# A minibinder against a lactoylglutathione lyase family enzyme

The target was a catechol 2,3-dioxygenase-like enzyme of the lactoylglutathione lyase family. Its site was a mostly helical surface, with alanines and larger hydrophobic residues bordered by polar and charged side chains.

Target sequence: MLLGVTLGTNDLAKASAFYNAVLGTINMVQTMAVEGEIGYGVKGGQSCFWVLTPFNQQPASYGNGVQVTFQASNNDEVEAFHQMVLVLGGVDEGAPGYRYRPGYYGAYCRDLDGNKLHVMYQA

Starting binder, 68 residues: SEEAEEADMEIAADLVAQANDIFDKGATESAKKEVKKLIKKMTAKIKNPELGRKVARTFMNLVKSRMQ

All structures and outcomes here were computed, and none was measured in an experiment.

Helix 1 of the binder ran along the target from A13 to G24. Helix 3 lay against the target's stretch from N74 to V87, and its end reached across to G24, T25 and N27. Each mutant carried one or two swaps and was compared with the template, meaning the best design up to that point.

## The middle of helix 1

It seemed from the prediction that the M9G mutant bound the target far less strongly than the template. The binder's M9 had rested on the target's A17, F18 and L88, bridging both helices of the site, and with glycine no reliable pose emerged. Glycine removed the hydrophobic side chain and probably loosened the helix too.

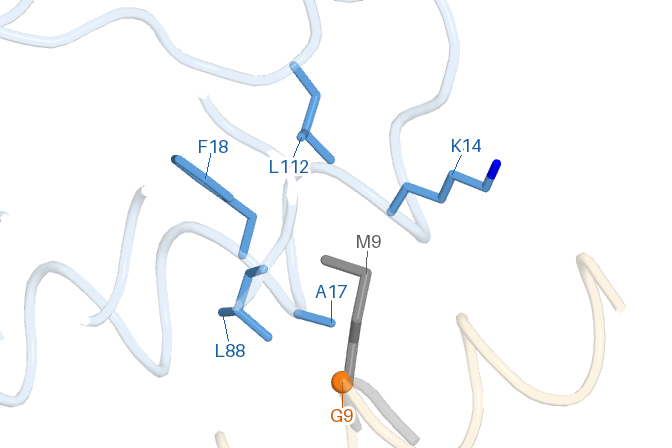
M9G near the target's A17, F18 and L88, with the old side chain in gray, the new in orange and target residues in blue. Only one of the repeated predictions is pictured each time, with dashes for its possible hydrogen bonds; the text counts only contacts that most of the models share.

With M9Y/R66Y installed, the design was predicted to be a far inferior binder. Besides losing the methionine, it gave up R66 on helix 3, which had hydrogen-bonded to the target's N27 and to the backbone of G24 and T25. The mutant could not be placed with confidence. A rigid ring may have suited neither position, but the effects could not be separated.

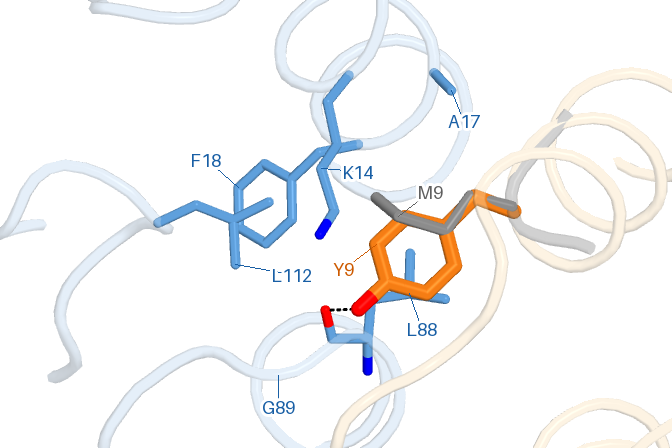
M9Y among the target's K14, A17, F18, L88 and L112.

When the binder was edited by A13D, it was expected to bind much less strongly. Its A13 had fitted against the target's A17, N20 and A21, whereas the mutant had no dependable pose. This close, largely nonpolar spot probably had neither room for a carboxylate nor a partner for its charge.

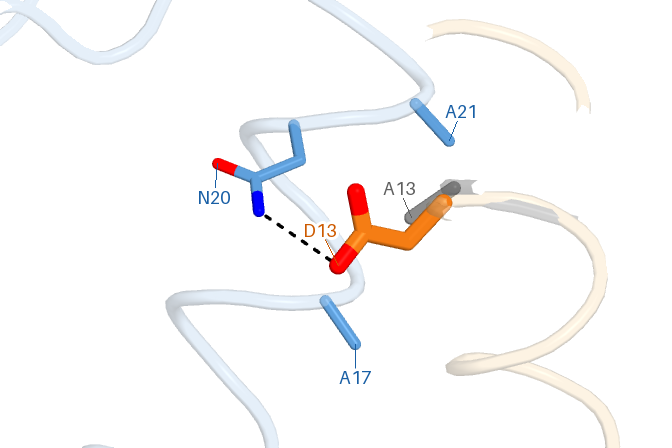
A13D facing the target's A17, N20 and A21.

The A13T/R66E mutant appeared in the modelling to bind far more weakly than the template, and its placement was again uncertain. Threonine put a branched side chain where the binder's alanine had sat snugly. Glutamate could not donate the hydrogen bonds that arginine had offered the target's backbone. Either swap could have caused the loss.

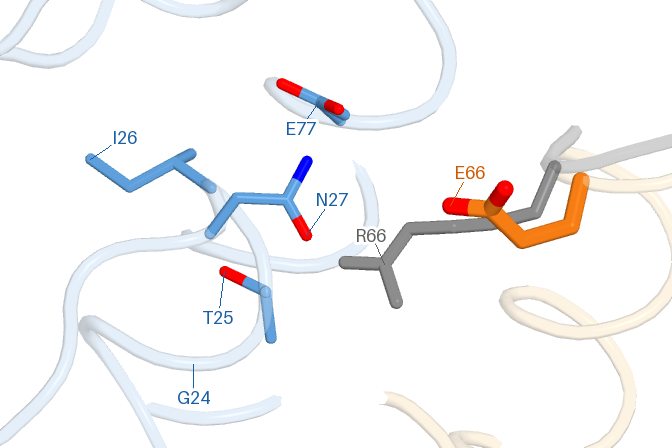
R66E near the target's G24, T25, N27 and E77.

## The flanks of the site

With V55T installed, the design was computed to be an inferior binder. Both valine and threonine at this helix 3 position only grazed the target's V87, although the binder's R66 lost its hydrogen bond to the target's G24 backbone. The local contacts did not explain the result.

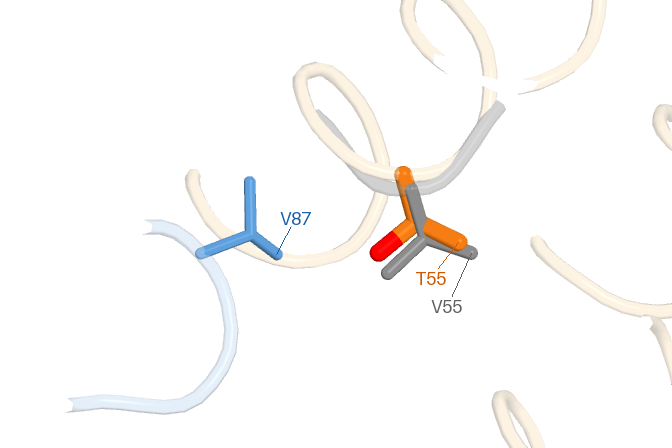
V55T beside the target's V87.

Edited by D24Y, the binder was predicted to hold the target less strongly. Its D24 had formed a salt bridge with the target's K43, while tyrosine found no lasting partner. An acid was presumably the better match for that loop lysine.

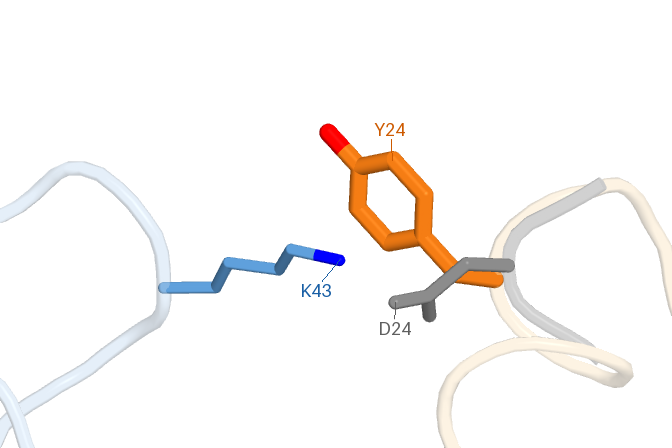
D24Y and the target's K43.

The E2D mutant seemed, by prediction, to bind about as strongly as the template. The binder's E2 had lain near the like charge of the target's D11, and the shorter aspartate instead made a salt bridge with the target's K14. This brought no clear gain, perhaps because charge pairs near a flexible chain end are worth little. The starting design remained the template.

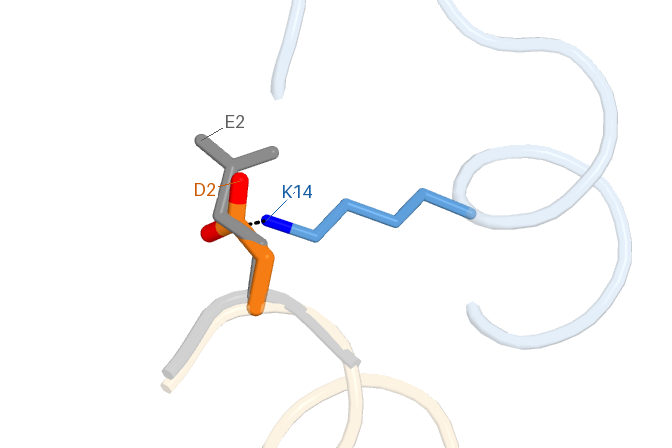
E2D and the target's K14.

## The end of helix 3

With S65H/R66L in place, the design was modelled as a poorer binder. Histidine still leaned on the target's D76 but lacked serine's hydrogen bond to N74. Leucine merely brushed those same residues and replaced none of arginine's hydrogen bonds. The binder's T58 and L62 also lost the target's M84 and T25, respectively. Lost polar anchoring was a plausible cause, though neither swap was isolated.

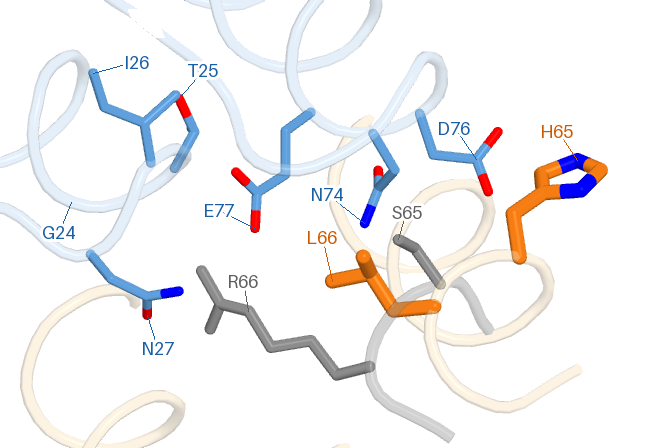
S65H/R66L with the target's G24, T25, N27, N74 and D76.

When edited by S65A, the binder was expected to bind far more strongly. Serine had hydrogen-bonded to the target's N74 and touched D76. Alanine made a backbone hydrogen bond to N74 and nestled against both D76 and E77. A small, helix-favoring side chain probably let this end seat better.

Contacts also shifted along helix 1. The binder's E3 took over from E5 in pairing with the target's K14 and also reached L112, while the binder's A4 met the target's L88. The binder's E2 and A13 drew away from the target's D11 and A17, respectively. S65A was carried forward as the new template.

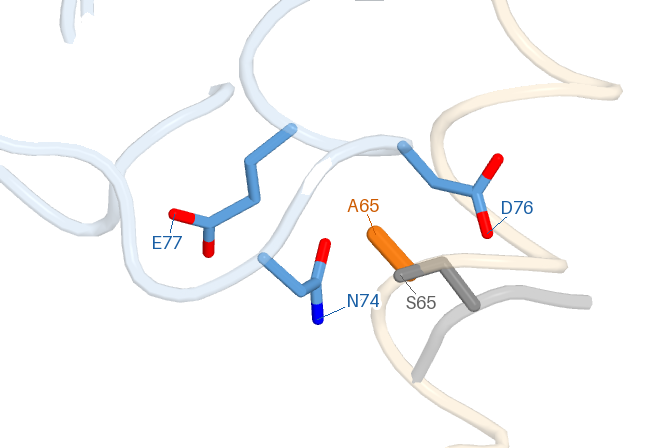
S65A against the target's N74, D76 and E77.

## Both ends of the interface

The E3D/F59W mutant appeared in the prediction to bind less strongly than this template. Aspartate kept neither glutamate's salt bridge to the target's K14 nor its contact with L112. The binder's F59 had lain against the target's M84, which tryptophan hardly reached. Either loss may have mattered, and a salt bridge gained between the binder's D24 and the target's K43 did not compensate.

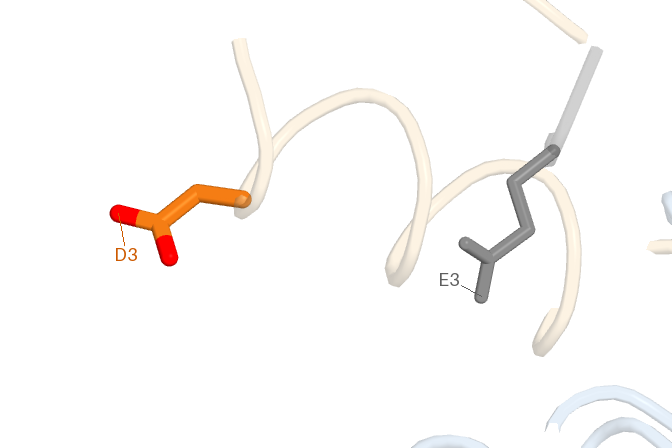
E3D with the old binder laid onto the new pose and no target residue near enough to draw.

With A65Q installed, the design was predicted to be a much weaker binder. Glutamine kept contact with the target's D76 but lost E77 and the backbone hydrogen bond to N74. At the opposite end, the binder's E3 and A4 lost their partners. The longer side chain probably could not sit as closely, shifting the whole binder.

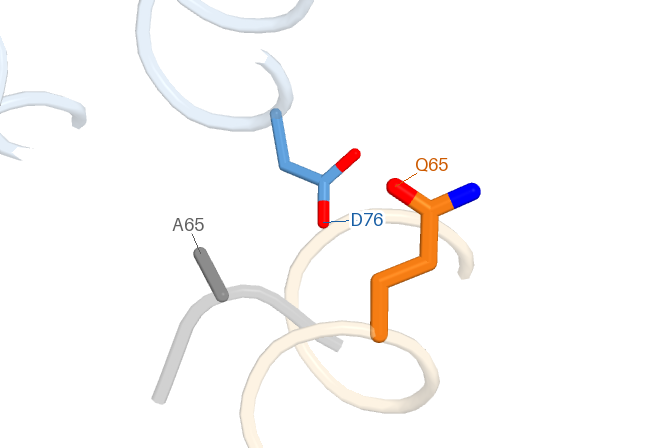
A65Q beside the target's D76, with the old binder laid onto the new pose.

Edited by E3W/N20H, the binder was computed to bind far less strongly. Tryptophan lay on the target's K14 and L112 but could form no salt bridge. Histidine preserved the hydrogen bond from the binder's N20 to the target's G24 backbone and added contact with N27. However, the binder's N61, K64 and A65 lost contacts with the target's A80, D76 and N74, respectively, suggesting that extra bulk on helix 1 had unseated helix 3.

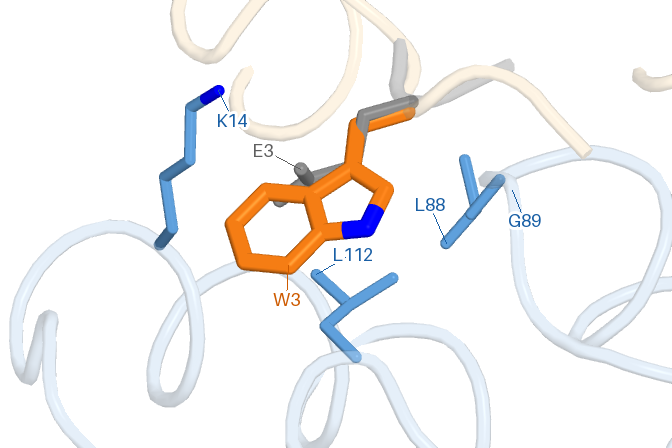
E3W near the target's K14, L88 and L112.

The E10I/Q68V mutant seemed in the modelling to bind about as well as the template. Binder position 10 only skimmed the target's A17 with either residue. The terminal Q68 had touched the target's N74 and hydrogen-bonded to D76, whereas valine just grazed N74. Those terminal contacts apparently contributed little, and the swaps were not kept.

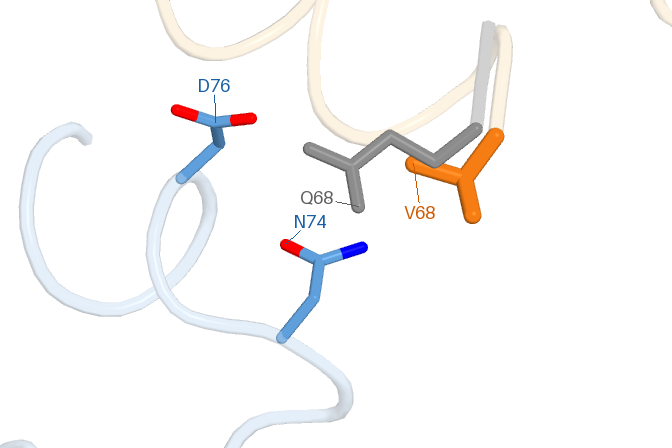
Q68V beside the target's N74 and D76.

With A4L/K64L installed, the design was predicted to be an equivalent binder. L4 stayed against the target's L88, exchanging alanine's backbone hydrogen bond with that residue for one to K14, while the binder's E3 left the target's L112. L64 still touched the target's D76, without lysine's salt bridge. The effects were either small or offsetting, and the template stood.

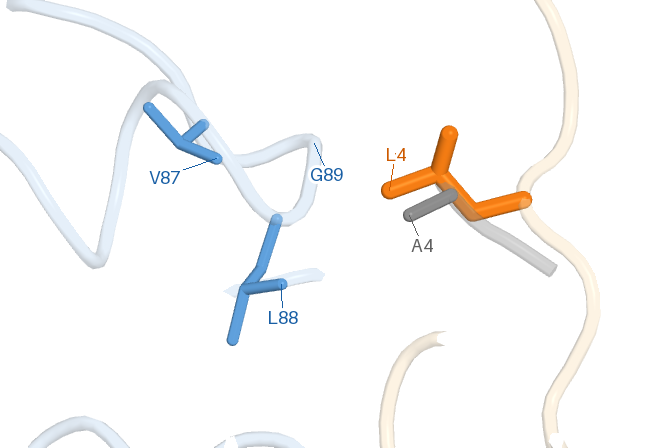
A4L near the target's V87, L88 and G89.

When edited by L62Q/R66Q, the binder was expected to bind much more weakly. Q62 retained leucine's contact with the target's T25, hydrogen-bonded to its backbone and touched A80. Q66, however, held nothing steadily, whereas arginine had bonded to the target's G24, T25 and N27 and paired with E77. The binder's E3 and A4 also lost their contacts. Arginine's reach and charge were probably missed, although the polar residue at 62 may have shared the blame.

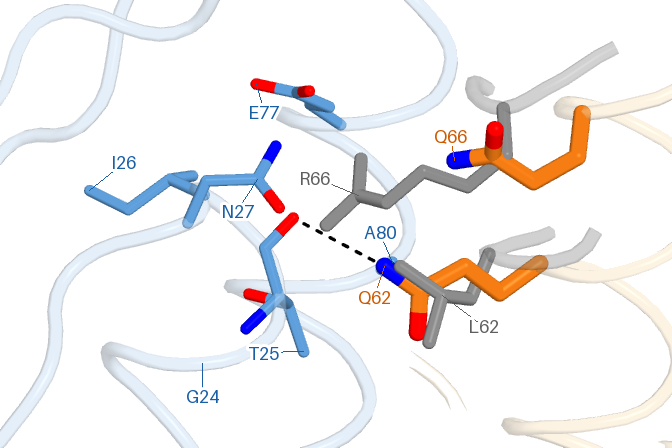
L62Q/R66Q with the target's G24, T25, N27, E77 and A80.

## Along the faces of helices 1 and 3

It seemed from the prediction that the E10Q/N61T mutant bound more strongly than the template. Q10, like glutamate, scarcely met the target's A17. T61 kept asparagine's contacts with the target's E79 and A80, and added packing and a hydrogen bond with Q83. The binder's E2 and E5 replaced E3 as partners of the target's K14, with E2 again near the target's D11, and the binder's E3 and A4 left the target's L112 and L88.

The link to Q83 offered a likely explanation, but removing the charge at position 10 could also have helped. Both swaps joined S65A in the template.

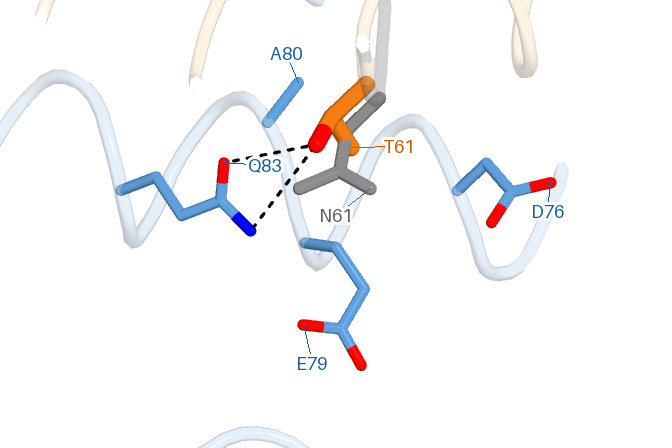
N61T facing the target's D76, E79, A80 and Q83.

With F59W/A65I installed, the design was computed to be a far inferior binder. Tryptophan again made only glancing contact with the target's M84. Isoleucine touched the target's D76 but gave up alanine's hold on N74 and E77, and the binder's T58 and T61 lost the target's Q83 and E79, respectively. Crowding at 65 would agree with the A65Q result, though tryptophan may have added to the loss.

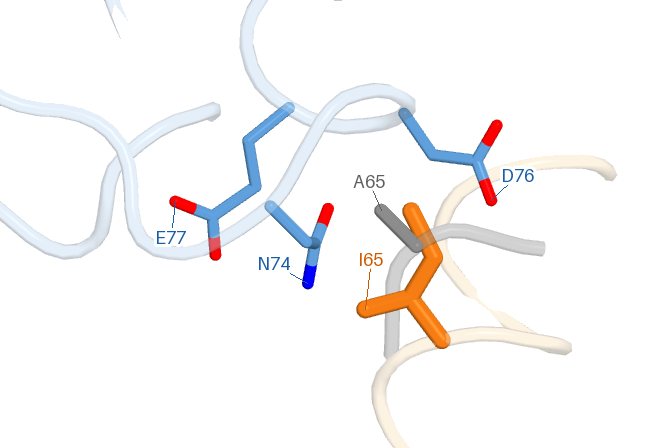
A65I against the target's N74, D76 and E77.

Edited by V16Y, the binder was predicted to bind far less strongly. Valine had fitted over the target's A21 and G24, and tyrosine extended further to T25 and M84. Meanwhile the binder's A13, F59 and T61 lost the target's A17, M84 and E79, respectively. The ring probably acted as a wedge, gaining its own contacts at the expense of others.

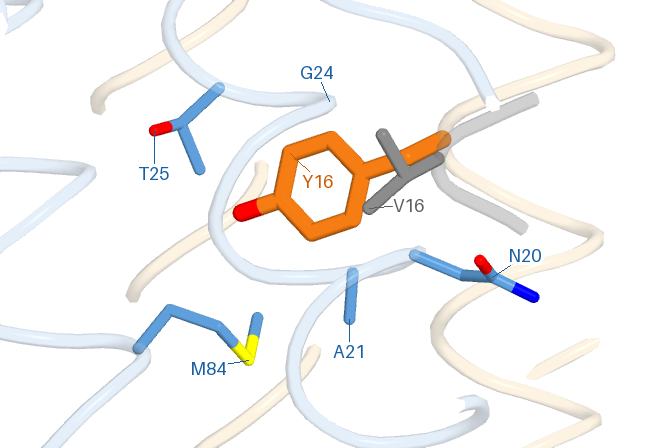
V16Y among the target's N20, A21, G24, T25 and M84.

## The whole interface

The best design was E10Q/N61T/S65A. It was predicted to bind far more strongly than the start, and its interface was modelled with confidence.

Final binder: SEEAEEADMQIAADLVAQANDIFDKGATESAKKEVKKLIKKMTAKIKNPELGRKVARTFMTLVKARMQ

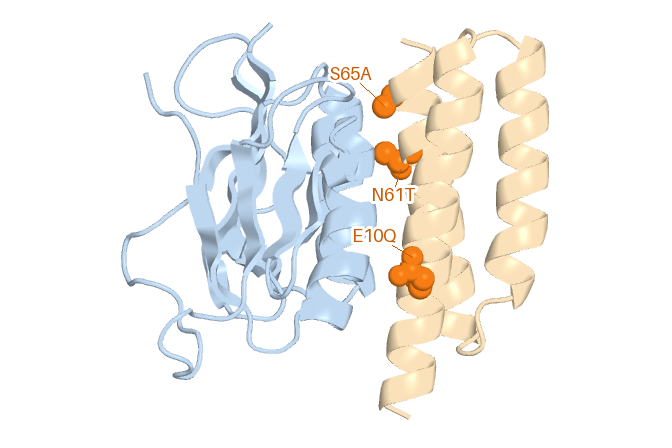
The final complex, with the target in pale blue, the binder in pale orange and side chains that differ from the start as orange spheres.

On the binder's helix 1, the predictions favored methionine at 9 to span the target's A17, F18 and L88, with alanine at 13 and a compact valine at 16 against the surface from A17 to G24. The binder's N20 supplied a hydrogen bond to the target's backbone, and an acid at 24 suited the target's K43. Acids near the binder's N terminus paired with the target's K14, though the partner varied.

On helix 3, the clearest preference was for alanine at 65, beside the target's N74, D76 and E77. Arginine at 66 also appeared important, since every mutant lacking it fared worse, although each carried a second swap. The favored design used F59 and L62 to cover the target's M84 and T25, and T61, introduced together with Q10, to reach the target's Q83.

The predictions argued against glycine at 9, aspartate at 13, threonine at 55 and bulk at 16 or 65. Less certainly, they disfavored tryptophan at 59 and the paired enlargement of 3 and 20. Overall, they favored side chains that let both helices lie close to the target at once.